# Fitting a nanobody to an acyl carrier protein

The target is an acyl carrier protein from Myxococcus xanthus. Its site is largely helical, with a hydrophobic patch among acidic side chains.

Target sequence: MCDIVKLIVKDHSGADFESITPEARLIEDLGMDYLDHIEFVMDLEDTFVIEIPDEEAEKIITVGDACDYVIKNLPD

Starting nanobody: QVQLVESGGALVQPGGSLRLSCAASGFPVSRAVSRWYRQAPGKEREWVAGMAGRRGSTSYEDSVKGRFTISRDDARNTVYLQMNSLKPEDTAVYYCNVFYREEYWGQGTQVTVSS

Structures and outcomes here are all computed, so however believable, they remain unmeasured. Numbering runs sequentially along each chain, without an antibody scheme. Mutated residues belong to the binder, and the residues they contact belong to the target.

Each candidate is built on the baseline, the best design so far, and its mutations carry forward only if it ranks higher.

## 1. Arg54 to Thr, Arg55 to His

In CDR2, Arg54 forms a salt bridge with Asp43, while Arg55 pairs with Glu39 and touches Asp11 and His12. Is replacing both an improvement or a regression?

Result: A predicted improvement, and the new baseline. Thr54 hydrogen-bonds to Asp43, and His55 keeps the backbone hydrogen bond to Asp11. Two salt bridges go, so compact polar groups may fit here better than paired arginines.

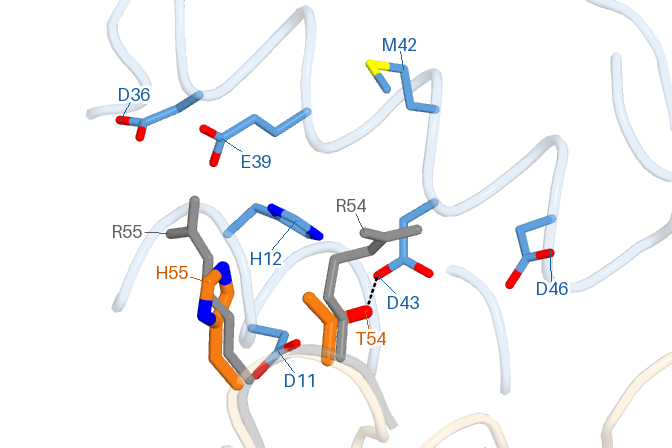
Arg54 to Thr and Arg55 to His near Asp11, Glu39 and Asp43, with old side chains gray, new ones orange and target residues blue. Here and below, any dashes link polar atoms that lie close in one sampled model; only those that persist from model to model count as bonds in the text.

## 2. Ala52 to Asp, Thr58 to Ser, Arg101 to Gly

Ala52 rests against Asp11, and Thr58's backbone bonds to Lys10. Arg101, in CDR3, bonds backbone to backbone with Thr47 and leans on Val49. Do these mutations improve the binder?

Result: It appears not; predicted binding worsens sharply, and no reliable complex emerges. Asp52 may repel Asp11, and glycine may loosen CDR3.

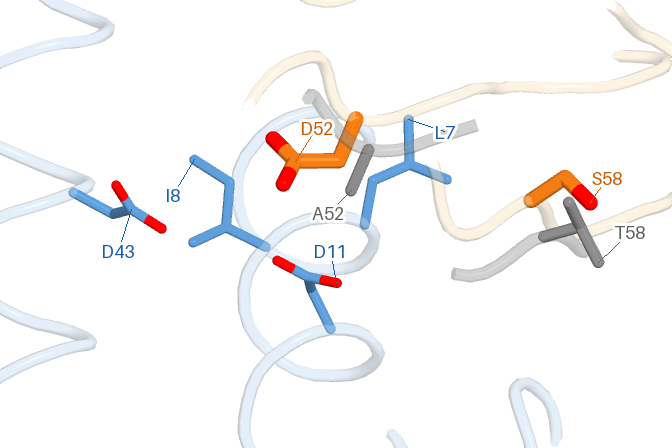
Ala52 to Asp and Thr58 to Ser, with the target's Leu7, Ile8 and Asp11.

## 3. Arg35 to Tyr, Arg101 to Ser

Arg35, in CDR1, pairs with Asp3 and lies across Ile4 and Leu7; Arg101 holds Thr47 and Val49. Might a colleague be right that this candidate binds more poorly?

Result: Yes, much more poorly by prediction. Both replacements keep their packing, but Tyr35 trades the salt bridge for a hydrogen bond to Asp3's backbone. Removing two positive charges probably suits this acidic surface badly.

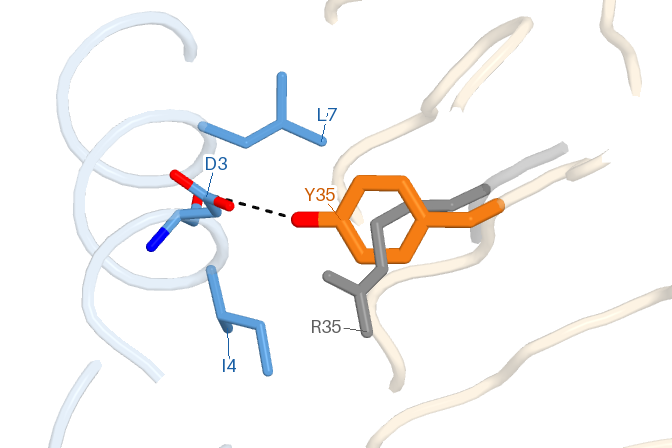
Arg35 to Tyr beside Asp3, Ile4 and Leu7.

## 4. Ala52 to His, Gly56 to Asn

Both positions meet Asp11, Ala52 by packing and Gly56 through a backbone hydrogen bond. Is binding preserved?

Result: No, predicted binding is reduced. His52 reaches Ile8 and bonds to Asp43, but the binder's Thr54 loses its own Asp43 bond, and Asn56 only grazes Asp11. The added bulk may displace the loop.

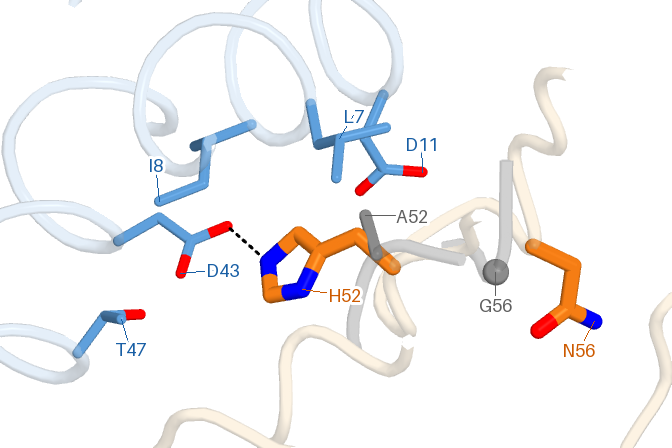
Ala52 to His and Gly56 to Asn near Ile8, Asp11 and Asp43.

## 5. Ser59 to Asn, Tyr100 to Ile

Ser59 touches Phe17, while Tyr100 hydrogen-bonds to Asp46 and lies against Thr47. Does this pair raise, lower or preserve binding?

Result: It lowers predicted binding. Asn59 still meets Phe17, but Ile100 cannot bond to Asp46, and the binder's Arg31 loses its salt bridge there too. Leaving that acid short of partners is a likely cost.

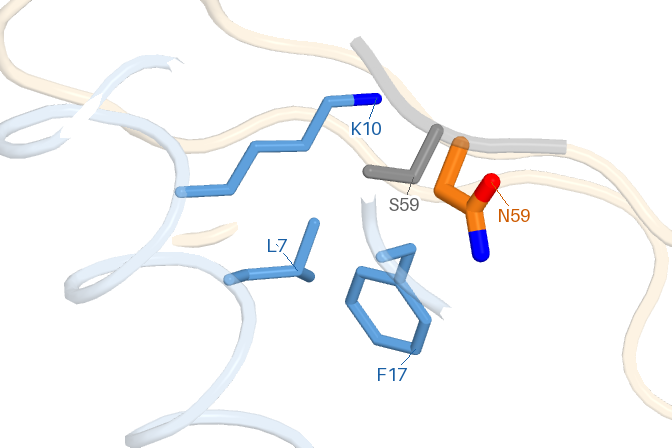
Ser59 to Asn with Leu7, Lys10 and Phe17.

## 6. Ala52 to Gly, Tyr100 to Lys, Glu102 to Gly

Ala52 touches Asp11, Tyr100 bonds to Asp46, and Glu102 has no lasting contact. Would this candidate bind any differently?

Result: Yes, more strongly in the model, making it the baseline. Lys100 forms a salt bridge with Asp46, Gly52 hardly meets the target, and Gly102 stays clear. Gaining a positive charge while shedding a negative one plausibly helps, though the three effects cannot be separated.

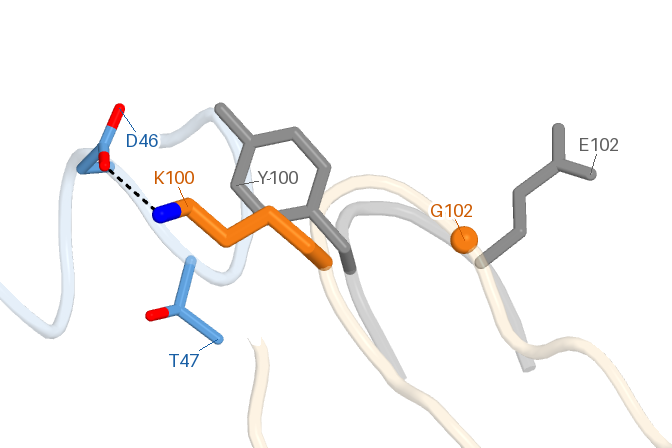
Tyr100 to Lys and Glu102 to Gly, with Asp46 and Thr47.

## 7. Ser59 to Lys, Arg101 to Lys

Ser59 sits against Phe17. Arg101 now engages Asp46 through a salt bridge and a hydrogen bond, besides holding Thr47 and Val49. Is this candidate a step forward or back?

Result: A large predicted step back, with no dependable binding mode. Lysine may not reproduce arginine's hydrogen bonding, or Lys59 may fit poorly beside Phe17.

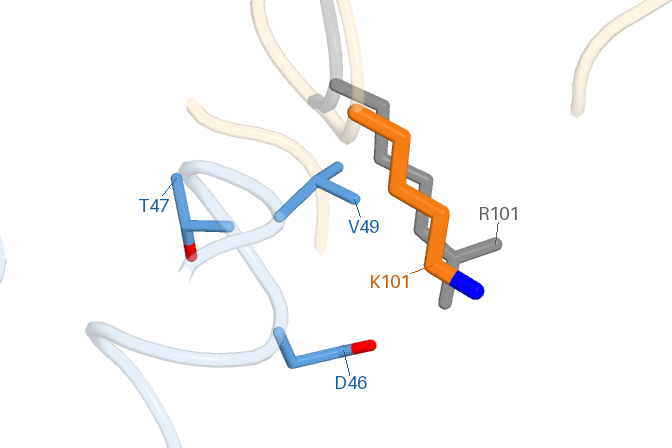
Arg101 to Lys near Asp46, Thr47 and Val49.

## 8. Arg35 to Val, Gly53 to Leu, Ser57 to Asp

Arg35 spans Asp3, Ile4 and Leu7, Gly53 skims Asp11, and Ser57 touches Lys10 and bonds to Asp11 through both backbone and side chain. Is the binder improved?

Result: It appears not; predicted binding falls steeply. Leu53 reaches Asp43, and Asp57 pairs with Lys10 but sits near the like-charged Asp11. Val35 loses the salt bridge and most of the packing. These costs probably outweigh the gains.

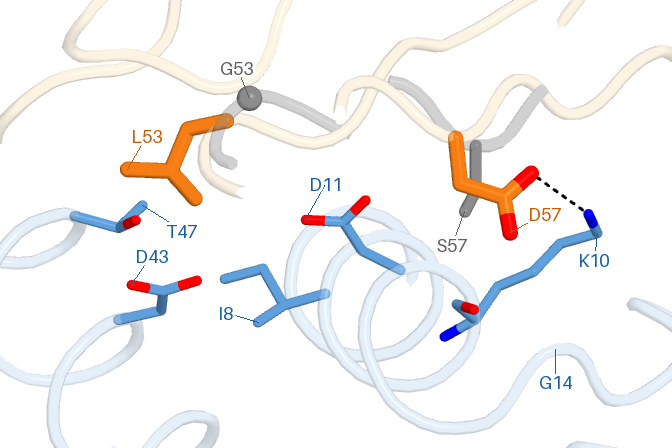
Ser57 to Asp and Gly53 to Leu near Lys10, Asp11 and Asp43.

## 9. Gly56 to Asp, Thr58 to Ile, Arg101 to Leu

Gly56's backbone bonds to Asp11, Thr58 brushes Lys10, and Arg101 engages Asp46, Thr47 and Val49. Is it true that these mutations weaken binding?

Result: Yes, greatly in the prediction, which finds no convincing complex. Asp56 would bring negative charge toward Asp11, and Leu101 cannot pair with Asp46; either could contribute.

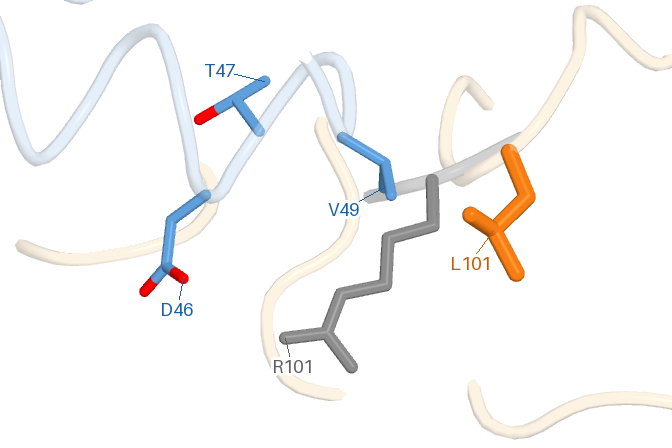
Arg101 to Leu beside Asp46, Thr47 and Val49.

## 10. Val33 to Phe, Ser57 to Ala

Val33, in CDR1, nestles against Ile4, Leu7 and Ile8, while Ser57 bonds to Asp11. Does binding survive these mutations?

Result: Predicted binding is heavily reduced, and the binder's placement is uncertain. Phenylalanine may be too large for this hydrophobic spot, and alanine lacks the hydroxyl that meets Asp11.

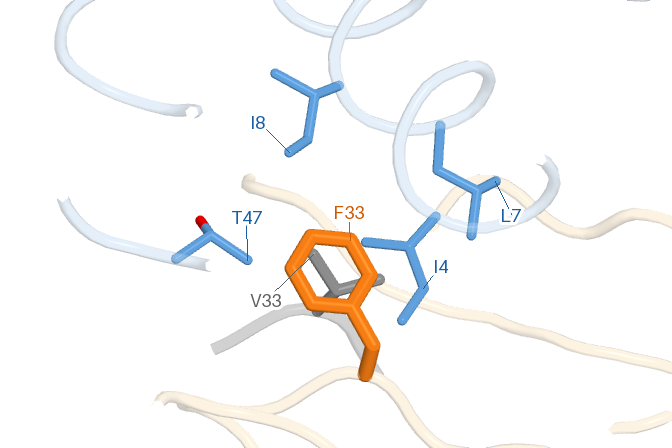
Val33 to Phe among Ile4, Leu7 and Ile8.

## 11. Gly52 to Ser, Thr54 to Arg, Lys100 to Arg

Gly52 lies lightly by Leu7 and Asp11, Thr54 contacts Asp11, His12 and Asp43, and Lys100 pairs with Asp46. Does binding rise, fall or hold?

Result: It is predicted to fall a long way, with no trustworthy pose. All three residues grow, so crowding is possible. Extra positive charge alone seems insufficient.

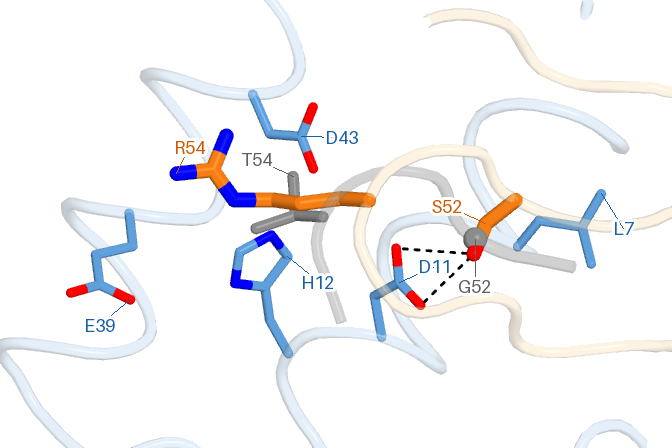
Thr54 to Arg and Gly52 to Ser near Asp11, His12 and Asp43.

## 12. Gly52 to Ser, Lys100 to Tyr, Arg101 to Gly

Gly52 makes little contact, while Lys100 and Arg101 both form salt bridges with Asp46. Would this candidate behave differently from the baseline?

Result: Yes, its modelled binding is far weaker. Ser52 bonds to Asp11, Tyr100 touches Asp46 and Val49, and Gly101 keeps the backbone bond to Thr47. Both salt bridges vanish, however, and the binder's Val33 leaves Leu7 and Ile8, which together may explain the drop.

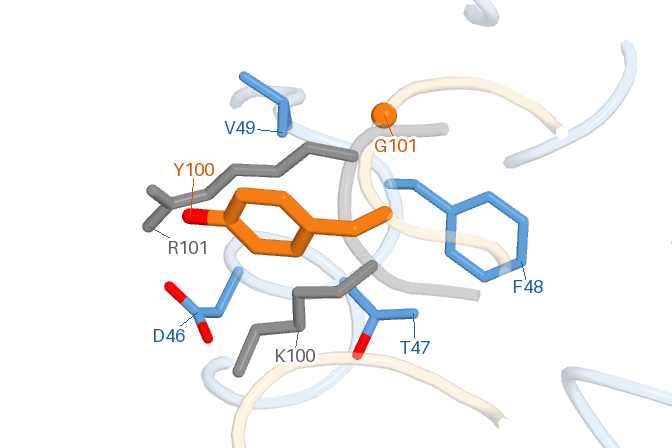
Arg101 to Gly and Lys100 to Tyr near Asp46, Thr47 and Val49.

## 13. Gly53 to Tyr, Thr54 to Asp

Gly53 just reaches Asp11, and Thr54 hydrogen-bonds to Asp11 and Asp43. Is this an improvement or a regression?

Result: A large predicted regression, without a well-defined complex. Asp54 would face two acids, and tyrosine may overfill the neighboring space.

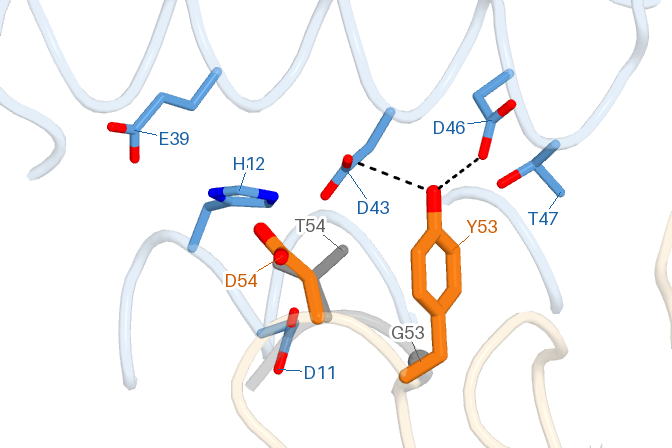
Thr54 to Asp and Gly53 to Tyr near Asp11, Glu39 and Asp43.

## 14. Pro28 to Thr, Gly53 to Pro, Thr58 to Ser

Pro28 has no regular target contact, and Gly53 and Thr58 only graze Asp11 and Lys10, respectively. Do these mutations help?

Result: It appears so; predicted binding improves, and this becomes the baseline. Pro53 settles against Ile8 and Asp11, while Thr28 and Ser58 add no contacts. The binder gives up Tyr37's bond to Asp3 and Arg101's salt bridge. Proline may fill a gap and stiffen CDR2, though it is not tested alone.

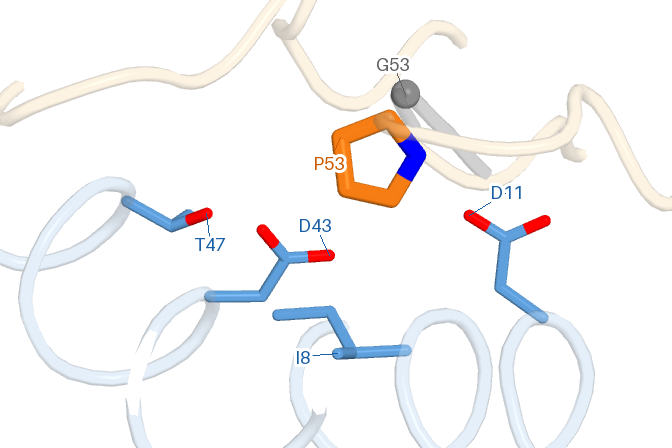
Gly53 to Pro beside Ile8 and Asp11.

## 15. Pro53 to Asn, Ser57 to Asn, Phe99 to Tyr

Pro53 meets Ile8 and Asp11, Ser57 touches Lys10 and bonds to Asp11, and Phe99 in CDR3 covers Met1, Ile4, Thr47 and Phe48. Is a colleague right to expect poorer binding?

Result: Yes, predicted binding is far poorer. Both asparagines bond to Asp11, and Tyr99 keeps the same neighbors, but the packing on Ile8 from position 53 and on Lys10 from position 57 disappears. That loss, or a hydroxyl in hydrophobic surroundings, may be responsible.

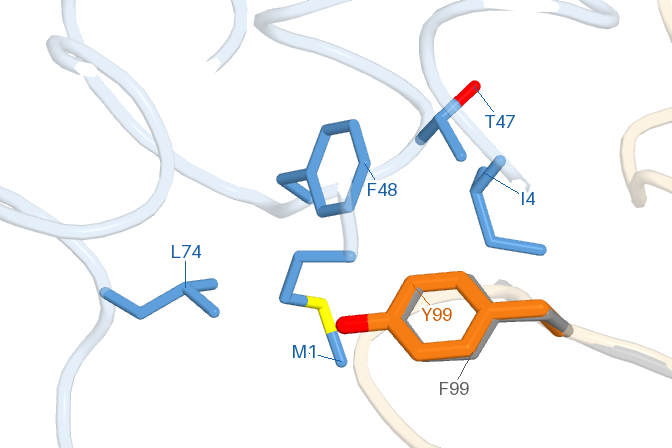
Phe99 to Tyr among Met1, Ile4, Thr47 and Phe48.

## 16. Thr54 to Arg, His55 to Gly, Ser58 to Thr

Thr54 bonds to Asp11 and Asp43, His55 holds Asp11, and Ser58 brushes Lys10. Is binding maintained?

Result: No, it is greatly reduced in the model. Arg54 gains a salt bridge with Asp43, and Thr58 changes little, but the binder's Pro53, Gly55 and Gly56 all let go of Asp11. The loop's overall grip seems to matter more than one charge pair.

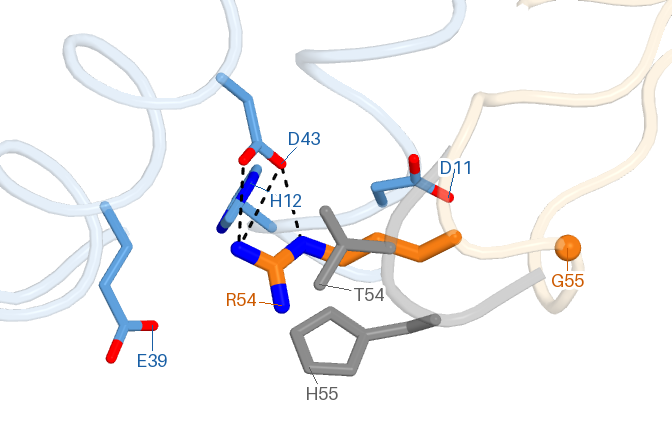
Thr54 to Arg and His55 to Gly near Asp11, His12 and Asp43.

## 17. Gly52 to Ala, Arg101 to Ala

Gly52 sits loosely by Leu7 and Asp11, and Arg101 holds Thr47 and Val49. Do two alanines raise, lower or preserve binding?

Result: They lower predicted binding substantially. Ala52 presses on Leu7 and Asp11, and Ala101 retains both contacts. Elsewhere, the binder's Val33 and Arg35 lose Leu7, and its Trp47 loses Phe17. A shifted fit or the missing charge could be the cause.

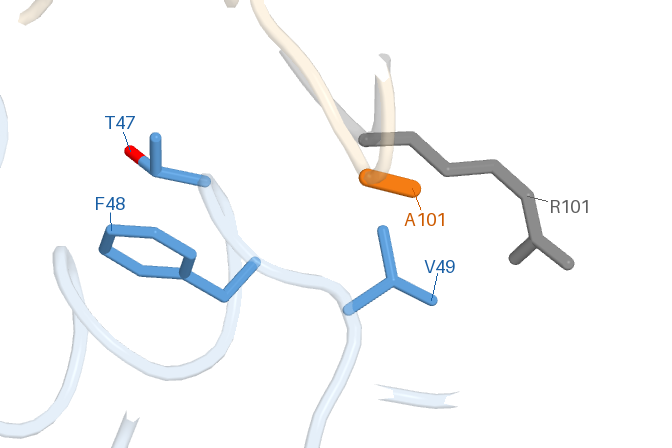
Arg101 to Ala beside Thr47, Phe48 and Val49.

## What the predictions favor

Candidate 14 is the best overall, ranking far above the start with a confidently modelled interface. It carries Thr28, Gly52, Pro53, Thr54, His55, Ser58, Lys100 and Gly102.

Final nanobody: QVQLVESGGALVQPGGSLRLSCAASGFTVSRAVSRWYRQAPGKEREWVAGMGPTHGSSSYEDSVKGRFTISRDDARNTVYLQMNSLKPEDTAVYYCNVFKRGEYWGQGTQVTVSS

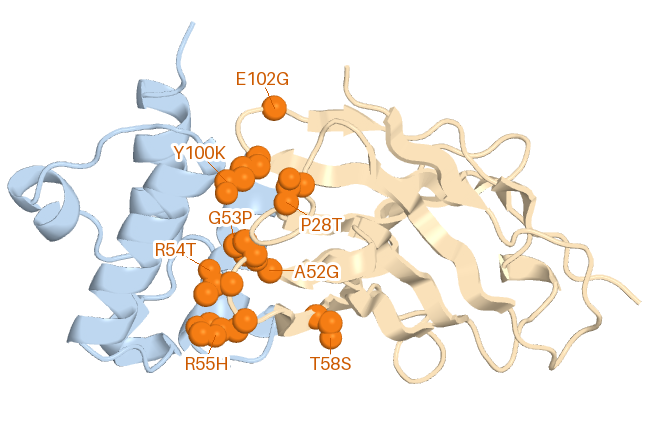
The final complex, with the target pale blue, the binder pale orange and changed side chains as orange spheres.

The predictions favor close hydrophobic packing: the binder's Val33 against Ile4, Leu7 and Ile8, its Phe99 against Met1 and Phe48, and its Trp47 against Phe17. Around this, they favor positive side chains, with Arg35 facing Asp3, and Arg31 and Lys100 facing Asp46. Every candidate replacing Arg101 fares far worse, though each carries other mutations too.

In CDR2, the preference is for glycine at 52 and 56, proline at 53, and compact polar residues at 54, 55 and 57, letting the loop wrap the target's Asp11 in hydrogen bonds. The predictions argue against acids or extra bulk in this loop, against stripping positive charge from CDR1 or CDR3, and against gaining one contact at the expense of established packing.